Engineer: The target is a PqqD family protein from Lachnospiraceae, possibly one domain of it: METCRRVKIAVRRHVMYKRRERPYQKIKNDTRTLVLAGDQKSIIILNETAFVIWETCDGLNLRELVKKILELYKLPEEEYQATIENDCQNILTYLAENGLIKEYH

The starting binder is a nanobody, numbered sequentially along its chain: QVQLVESGGGLVQPGGSLRLSCAASRSTFLFSDVGWYRQAPGKERESVASHYSLTKTNYADSVKGRFTISRDNAKNTVYLQMNSLKPEDTAVYYCTTIDFNGEDISWGQGTQVTVSS

The predicted pose of the binder on its target:
Amino acid sequence: METCRRVKIAVRRHVMYKRRERPYQKIKNDTRTLVLAGDQKSIIILNETAFVIWETCDGLNLRELVKKILELYKLPEEEYQATIENDCQNILTYLAENGLIKEYH
Amino acid sequence: QVQLVESGGGLVQPGGSLRLSCAASRSTFLFSDVGWYRQAPGKERESVASHYSLTKTNYADSVKGRFTISRDNAKNTVYLQMNSLKPEDTAVYYCTTIDFNGEDISWGQGTQVTVSS
Repeated sequence: METCRRVKIAVRRHVMYKRRERPYQKIKNDTRTLVLAGDQKSIIILNETAFVIWETCDGLNLRELVKKILELYKLPEEEYQATIENDCQNILTYLAENGLIKEYH
Repeated sequence: QVQLVESGGGLVQPGGSLRLSCAASRSTFLFSDVGWYRQAPGKERESVASHYSLTKTNYADSVKGRFTISRDNAKNTVYLQMNSLKPEDTAVYYCTTIDFNGEDISWGQGTQVTVSS
């Protein structure tokens, strides 16, 4: 029971994100990006922050990604870490649902 | 969807100041892009100010140096400080947000700003 739970927790800590190459184009005179989803039919739109997370997440786990985002935007960890982690999880879920990333171990 | 409620509009004399507020209902506000648009009678809606990518701002040329967008992420609120107001600033001002998925553009109901002597 305890050994099985610790192994499951360790596996979740090592969940990594793999960026998938997808055609994309920045919208002219706009901060948003059009991306062809993994189904190769749907067009989705990302705001600039979601695009940065998509470009940055390759080969990282969530904690590593949050650290990179804090550094990139020069944000204090104590104030922003929990909020950025939550928002990163939401964005990563959306990216995975649309075939822009996948999880691996 | 984010619900947005603007406030702070009103009647002011030329050269005066107003501060608009926009309260948002969602906790994912930090990564949302936020902005202010305005629409004067008989004109198309135009962008006034935007705050995006956590730290970047943009302003219409007609308001640079007079208007300042800011945000209070703890209160899920965005502000527009409007100084040195002119009659041509008379319009309905709308708050907007664009969440991370880019397709969910939320608009407030608008607040009237009237600059008249």

Analyst: All the structures and binding effects here are computed, not measured.

Engineer: What happens on changing the binder's phenylalanine 100 to glutamate, in CDR3?

Analyst: Predicted binding is greatly reduced. Phe100 lies against the target's Asn90, Ile91 and Tyr94 and makes a backbone-to-backbone hydrogen bond with its Asn47. The mutant has no reliable pose, but a charge probably suits this largely nonpolar patch poorly.

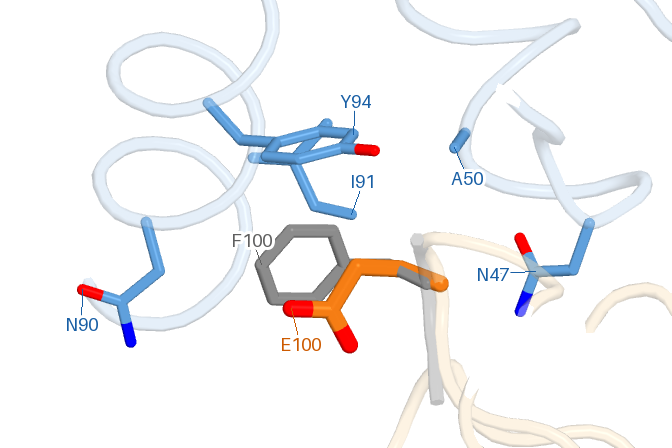
Phenylalanine 100 to glutamate near Asn47, Ile91 and Tyr94, with the old side chain gray, the new one orange and target residues blue. In every panel, a dashed line is a polar contact in that particular model; the text counts only contacts that most of the models share.

Engineer: And isoleucine 105 to glycine, further along CDR3?

Analyst: Predicted binding is essentially unchanged. Ile105 only grazes the target's Arg32, and glycine makes no lasting contact. The binder's Asp104 gains a salt bridge to Arg32, without evident benefit. The starting design stays.

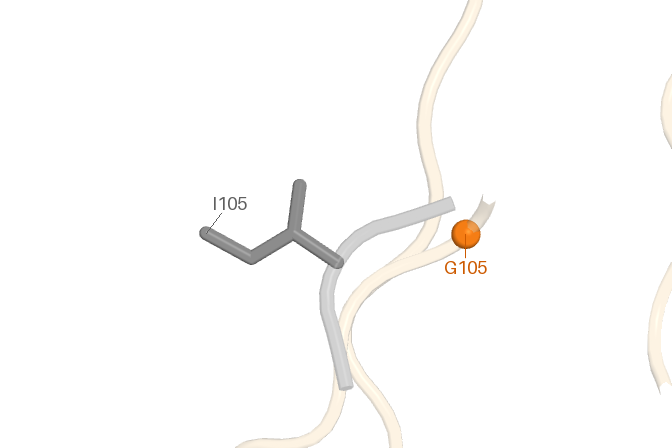
Isoleucine 105 to glycine, with the old binder overlaid on the new pose and no target residue near enough to draw.

Engineer: What about tyrosine 52 to valine, in CDR2?

Analyst: Predicted affinity holds about level, so tyrosine stays. Valine preserves the contact with the target's Thr31 and also touches its Glu48, suggesting that the aromatic ring is dispensable.

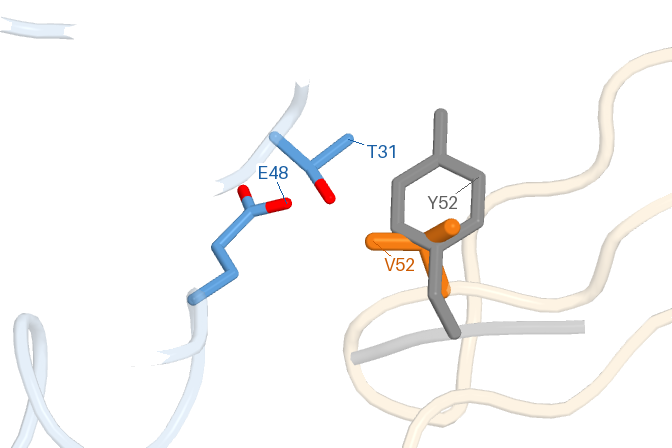
Tyrosine 52 to valine, beside the target's Thr31 and Glu48.

Engineer: Suppose CDR3 takes both glutamate 103 to arginine and isoleucine 105 to proline.

Analyst: Predicted binding is improved, making this the best design so far. Glu103 rested on the target's Ile45, whereas arginine just brushes its Tyr94. Proline loses the faint contact with the target's Arg32, and the binder's Phe100 now reaches the target's Ala50. The loop may sit better, though neither substitution can be credited alone.

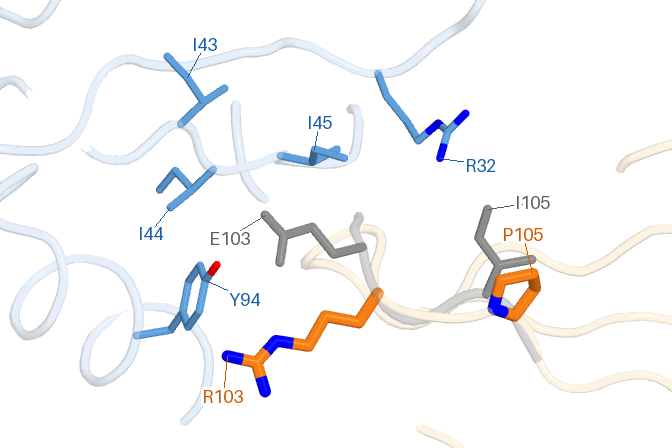
Glutamate 103 to arginine and isoleucine 105 to proline, with the target's Arg32, Ile45 and Tyr94.

Engineer: On that background, how does aspartate 33 to leucine fare, in CDR1?

Analyst: Predicted affinity falls steeply. Asp33 sits against the target's Asn47, and with leucine the complex cannot be placed with confidence. A small polar group may fit better beside that amide.

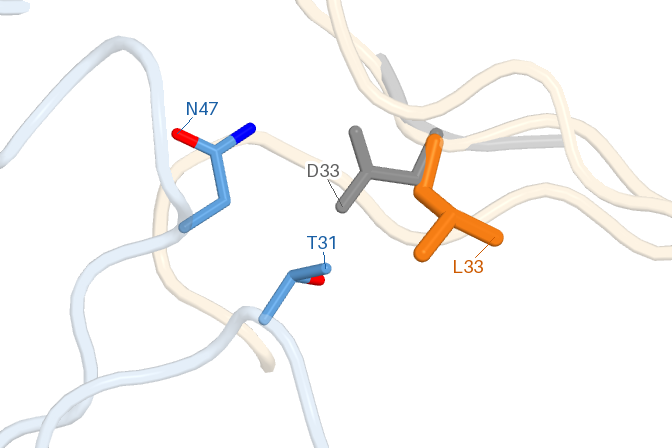
Aspartate 33 to leucine, near the target's Thr31 and Asn47.

Engineer: Back in CDR2, what does tyrosine 52 to glutamine do?

Analyst: It is predicted to impair binding. Glutamine touches the target's Thr31 and Glu48, as tyrosine now does, and adds a hydrogen bond to Glu48. Elsewhere, the backbone of the binder's Asp99 bonds to the target's Asn47, but Phe100 loses the target's Ala50. Since valine was tolerated earlier, this position may prefer some nonpolar surface to another hydrogen bond.

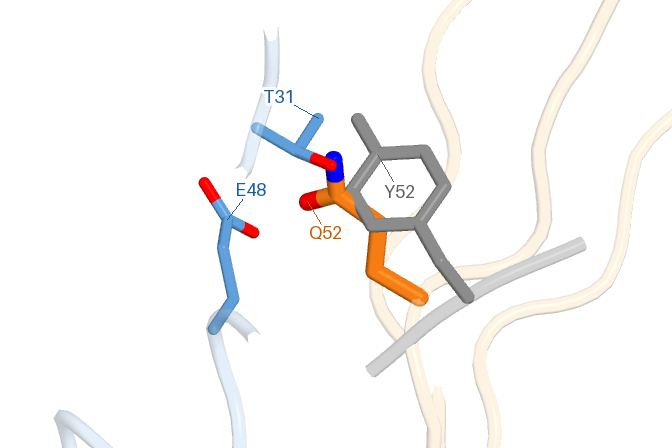
Tyrosine 52 to glutamine, with the target's Thr31 and Glu48.

Engineer: How about phenylalanine 100 to isoleucine?

Analyst: Predicted binding is sharply reduced. Isoleucine retains the target's Ile91 and the backbone bond to its Asn47, but gives up Ala50 and Tyr94 while picking up Asn90. The binder's Ile98 and Asp99 gain contacts, to no avail. Hydrophobicity alone seems insufficient, perhaps because a branched chain cannot span the patch like a flat ring.

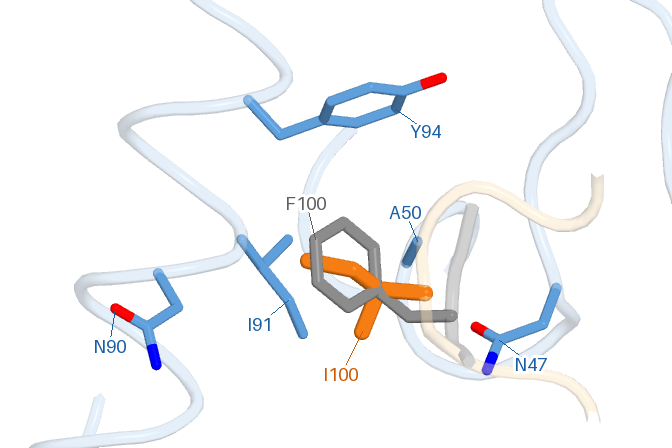
Phenylalanine 100 to isoleucine, among the target's Asn47, Ala50, Asn90, Ile91 and Tyr94.

Engineer: Take aspartate 33 to tyrosine together with asparagine 101 to isoleucine, in CDR3.

Analyst: The pair is predicted to impair binding severely. Asp33 contacted the target's Asn47, and Asn101 its Tyr94; the mutant yields no trustworthy pose. Leucine's result makes position 33 a suspect, but the effects cannot be separated.

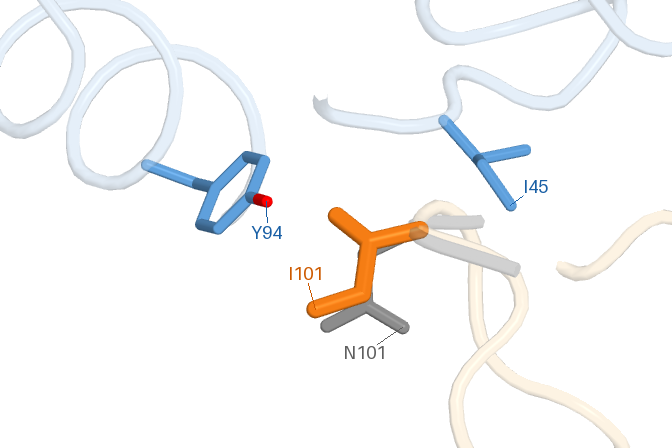
Asparagine 101 to isoleucine, near the target's Ile45 and Tyr94.

Engineer: What comes of isoleucine 98 to arginine, in CDR3?

Analyst: Predicted affinity rises, and Arg98 joins the best design so far. Ile98 had no stable contact in the preceding design, while arginine lies against the target's Arg32. The binder's Ser53 also gains a hydrogen bond to the target's Glu48. Arginines can stack despite their like charges, so these contacts may outweigh the repulsion.

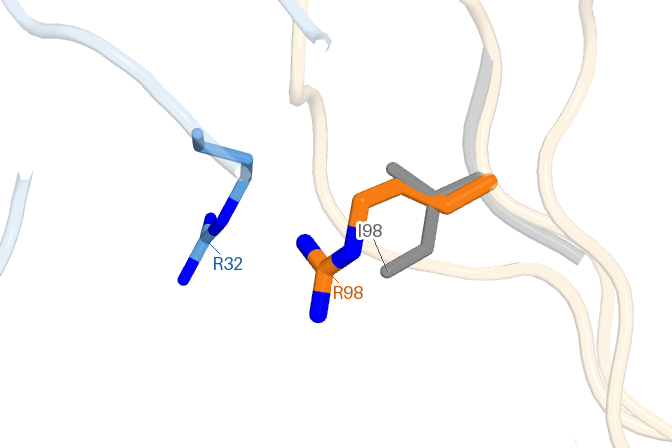
Isoleucine 98 to arginine, beside the target's Arg32.

Engineer: And phenylalanine 100 to leucine with glycine 102 to serine?

Analyst: There is a large fall in predicted affinity. Leucine still meets the target's Ile91 and Tyr94, but loses Ala50 and the backbone bond to Asn47. Serine, like glycine, only skims the target's Arg32 and Ile45. The missing ring is the likelier cause, though this mutant does not isolate it.

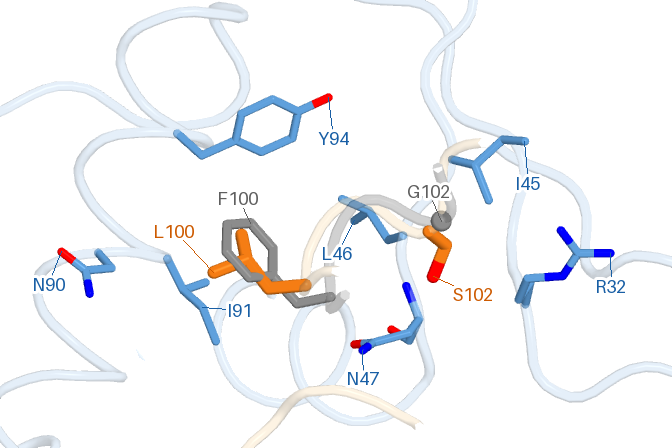
Phenylalanine 100 to leucine and glycine 102 to serine, with the target's Arg32, Ile45, Asn47, Ile91 and Tyr94.

Engineer: What about glycine 102 to glutamate on its own?

Analyst: Predicted binding is improved, so Glu102 is carried forward. Its own contact with the target's Arg32 and Ile45 remains marginal, with no salt bridge. However, the backbone of the binder's Arg103 now hydrogen-bonds to Arg32, and Thr28 in CDR1 meets the target's Asn90. The benefit may come indirectly, through how the loops settle.

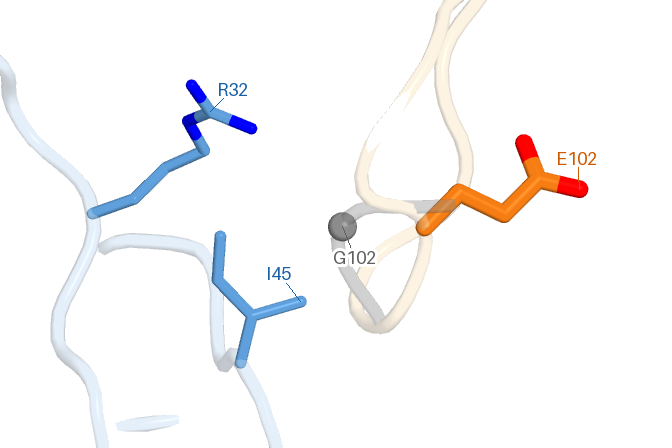
Glycine 102 to glutamate, near the target's Arg32 and Ile45.

Engineer: Does threonine 28 to serine make a difference?

Analyst: Predicted binding is about unchanged, and threonine stays. It rests on the target's Asp87 and Asn90, which serine hardly reaches. The extra methyl group apparently contributes little at this stage.

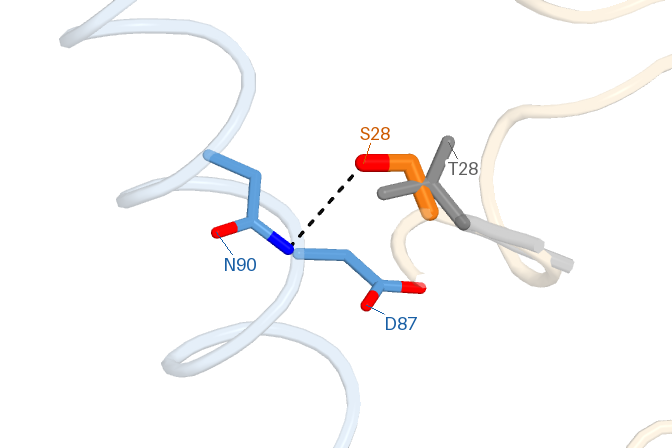
Threonine 28 to serine, beside the target's Asp87 and Asn90.

Engineer: Staying in CDR1, what of phenylalanine 31 to proline?

Analyst: Predicted affinity falls. Phe31 nestles among the target's Thr49, Ile53, Asp87, Cys88 and Ile91. Proline keeps Asp87, Ile91 and the backbone hydrogen bond to Asn47, but loses the rest, and the binder's Thr28 loses its contacts too. Proline's small ring probably leaves this mostly hydrophobic pocket underfilled.

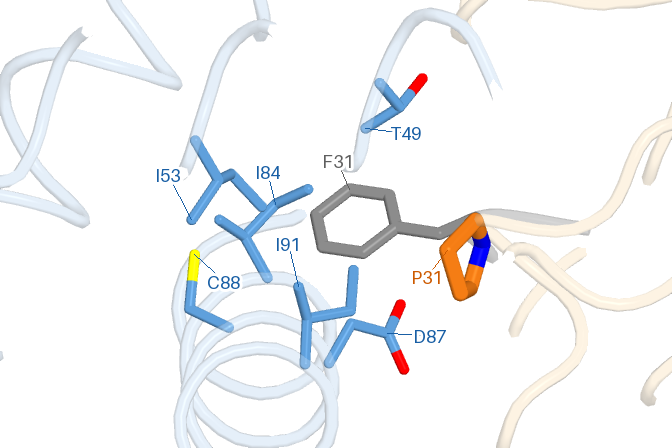
Phenylalanine 31 to proline, among the target's Thr49, Ile53, Asp87, Cys88 and Ile91.

Engineer: How does phenylalanine 100 to glutamate behave in the best design so far?

Analyst: Predicted binding is again greatly reduced. Glutamate touches the target's Ala50 and Ile91 but loses Tyr94 and the backbone bond to Asn47, while the binder's Thr28 leaves the target's Asp87. A carboxylate seems a poor stand-in for the ring in either background.

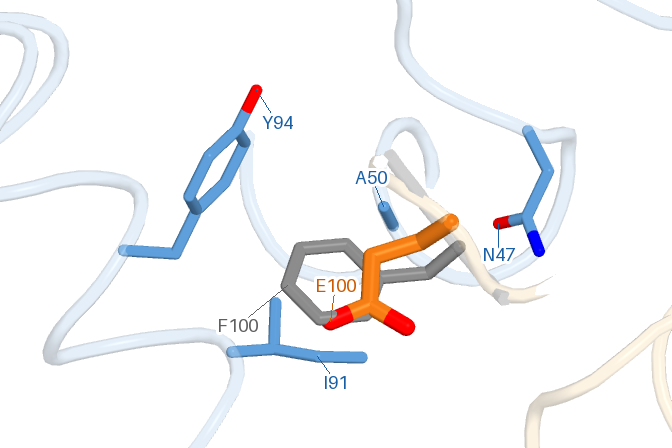
Phenylalanine 100 to glutamate, with the target's Asn47, Ala50, Ile91 and Tyr94.

Engineer: Consider asparagine 58 to lysine, in CDR2, plus aspartate 99 to glycine, in CDR3.

Analyst: Together they are predicted to improve binding, and both enter the best design so far. Position 58 has no persistent target contact either way, and position 99 still only grazes the target's Asn47. The binder's Thr28 gains a hydrogen bond to the target's Asn90 and contact with Ile91, while Leu30 loses the target's Thr83. Added flexibility or altered charge might help, but the local contacts offer no explanation.

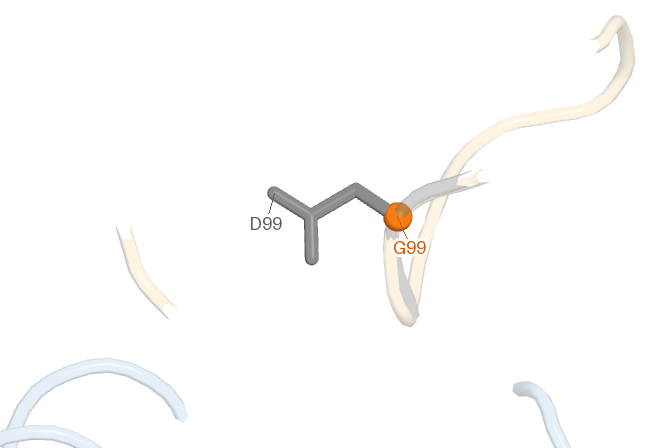
Aspartate 99 to glycine, with no target residue close enough to show.

Engineer: What follows from phenylalanine 29 to valine, in CDR1, with arginine 103 to leucine?

Analyst: Predicted affinity drops a long way. Leu103 keeps the backbone bond to the target's Arg32, but Val29 merely touches the target's Asp87, where Phe29 made a backbone hydrogen bond. The binder's Leu30 regains the target's Thr83, while Thr28 loses Asp87, Asn90 and Ile91. CDR1 may have shifted, though either substitution could be responsible.

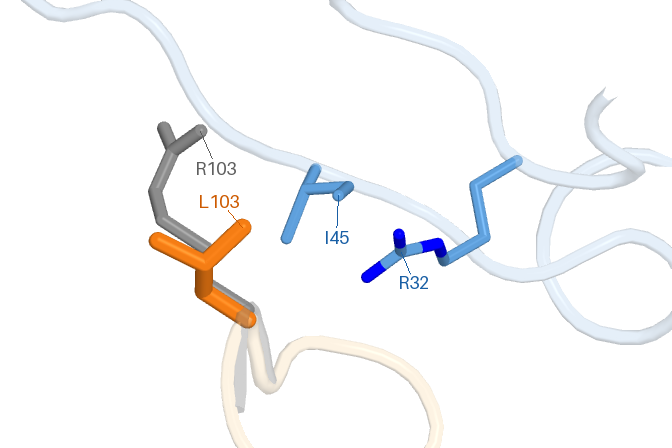
Arginine 103 to leucine, near the target's Arg32 and Ile45.

Engineer: And leucine 54 to tyrosine, in CDR2, alongside asparagine 101 to leucine?

Analyst: This mutant is predicted to impair binding heavily. Tyr54 keeps the target's Tyr73 but trades Thr49 for Leu75, and Leu101 touches the target's Tyr94 as asparagine did. The binder's Tyr52 and Lys56 gain packing against the target's Glu48, yet Thr28 again loses its hold. Extra bulk may tilt the binder, but neither substitution is isolated.

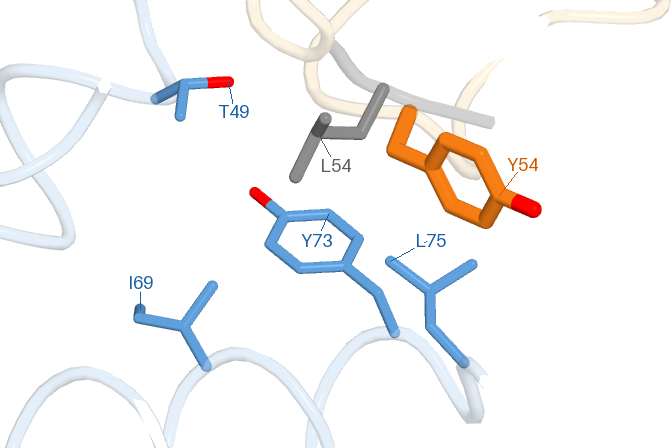
Leucine 54 to tyrosine, with the target's Thr49, Ile69, Tyr73 and Leu75.

Engineer: What about arginine 98 to tryptophan with phenylalanine 100 to tyrosine?

Analyst: Predicted binding is much reduced. Tryptophan still lies on the target's Arg32, without the like charge, and tyrosine retains the contacts of Phe100. The losses appear in CDR1: Thr28 parts from the target's Asn90 and Ile91, and Phe29 loses its backbone bond to Asp87. The larger rings may displace that loop, but their own contacts do not account for the drop.

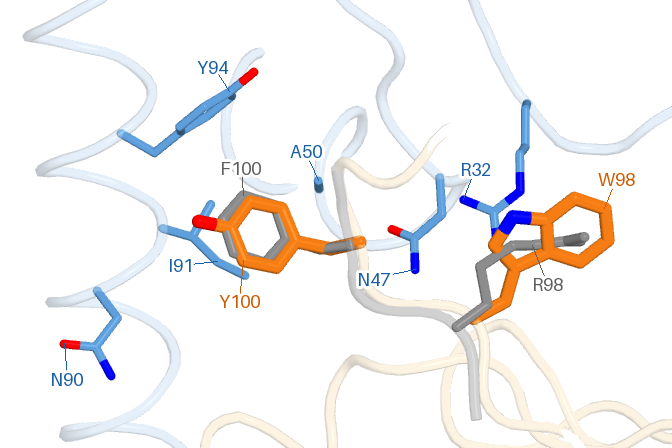
Arginine 98 to tryptophan and phenylalanine 100 to tyrosine, with the target's Arg32, Asn47, Ala50, Ile91 and Tyr94.

Engineer: And phenylalanine 29 to leucine combined with phenylalanine 100 to leucine?

Analyst: Predicted affinity falls sharply, and no dependable pose emerges. Phe29 supplied the backbone bond to the target's Asp87, and Phe100 covered its Ala50, Ile91 and Tyr94. Replacing both may unsettle CDR1 and CDR3 together.

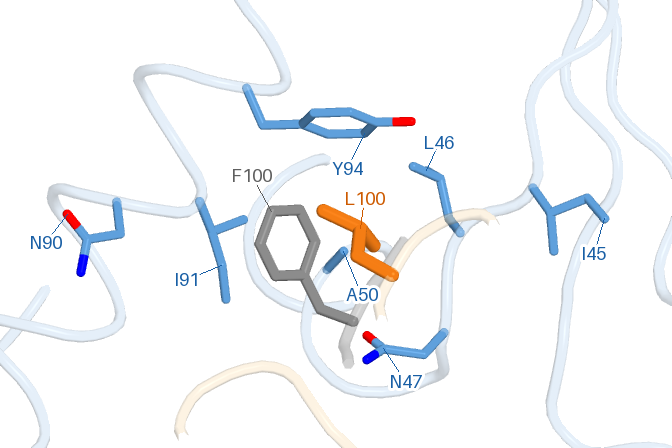
Phenylalanine 100 to leucine, near the target's Asn47, Ala50, Ile91 and Tyr94.

Engineer: Which design comes out best overall?

Analyst: The one carrying Lys58, Arg98, Gly99, Glu102, Arg103 and Pro105. Its predicted binding is greatly improved over the start, and its interface is modelled with confidence: QVQLVESGGGLVQPGGSLRLSCAASRSTFLFSDVGWYRQAPGKERESVASHYSLTKTKYADSVKGRFTISRDNAKNTVYLQMNSLKPEDTAVYYCTTRGFNERDPSWGQGTQVTVSS

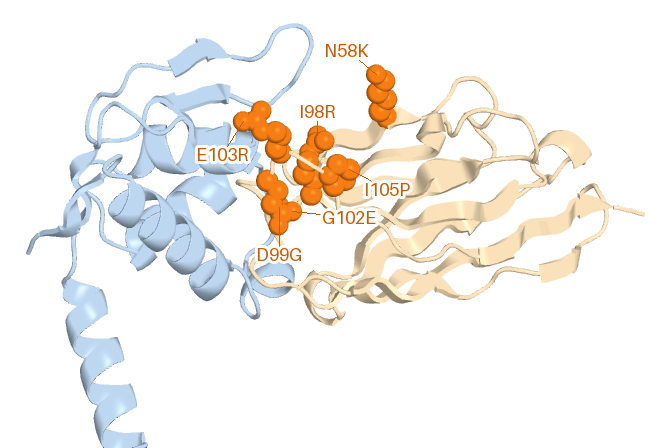
The whole final complex, with the target pale blue, the binder pale orange and side chains that differ from the start as orange spheres.

Engineer: So what does this target want from a binder?

Analyst: The predictions favor phenylalanines at binder positions 31 and 100, flanking the target's Ile91, each with a backbone hydrogen bond to its Asn47. Phe31 fills the pocket by the target's Ile53 and Cys88, while Phe100 spans Ala50 to Tyr94. In CDR1, they also favor a small hydroxyl-bearing residue at 28, Phe29 and Leu30 with their backbones bonded to the target's Asp87, and aspartate at 33.

In CDR2, the favored design has Leu54 against the target's Tyr73, with Ser53 hydrogen-bonded and Lys56 salt-bridged to its Glu48. Position 52 appears to accept tyrosine or valine. Further gains are predicted around the core, from Arg98 against the target's Arg32, from Glu102, and from the pairs Arg103 with Pro105 and Lys58 with Gly99.

The predictions argue against replacing Phe100, proline at 31, large hydrophobic residues at 33 and glutamine at 52. Changes at 29, 54 and 101 warrant caution, though they appear only in pairs, as does anything that pulls CDR1 away from the target's helix bearing Asp87, Asn90 and Ile91.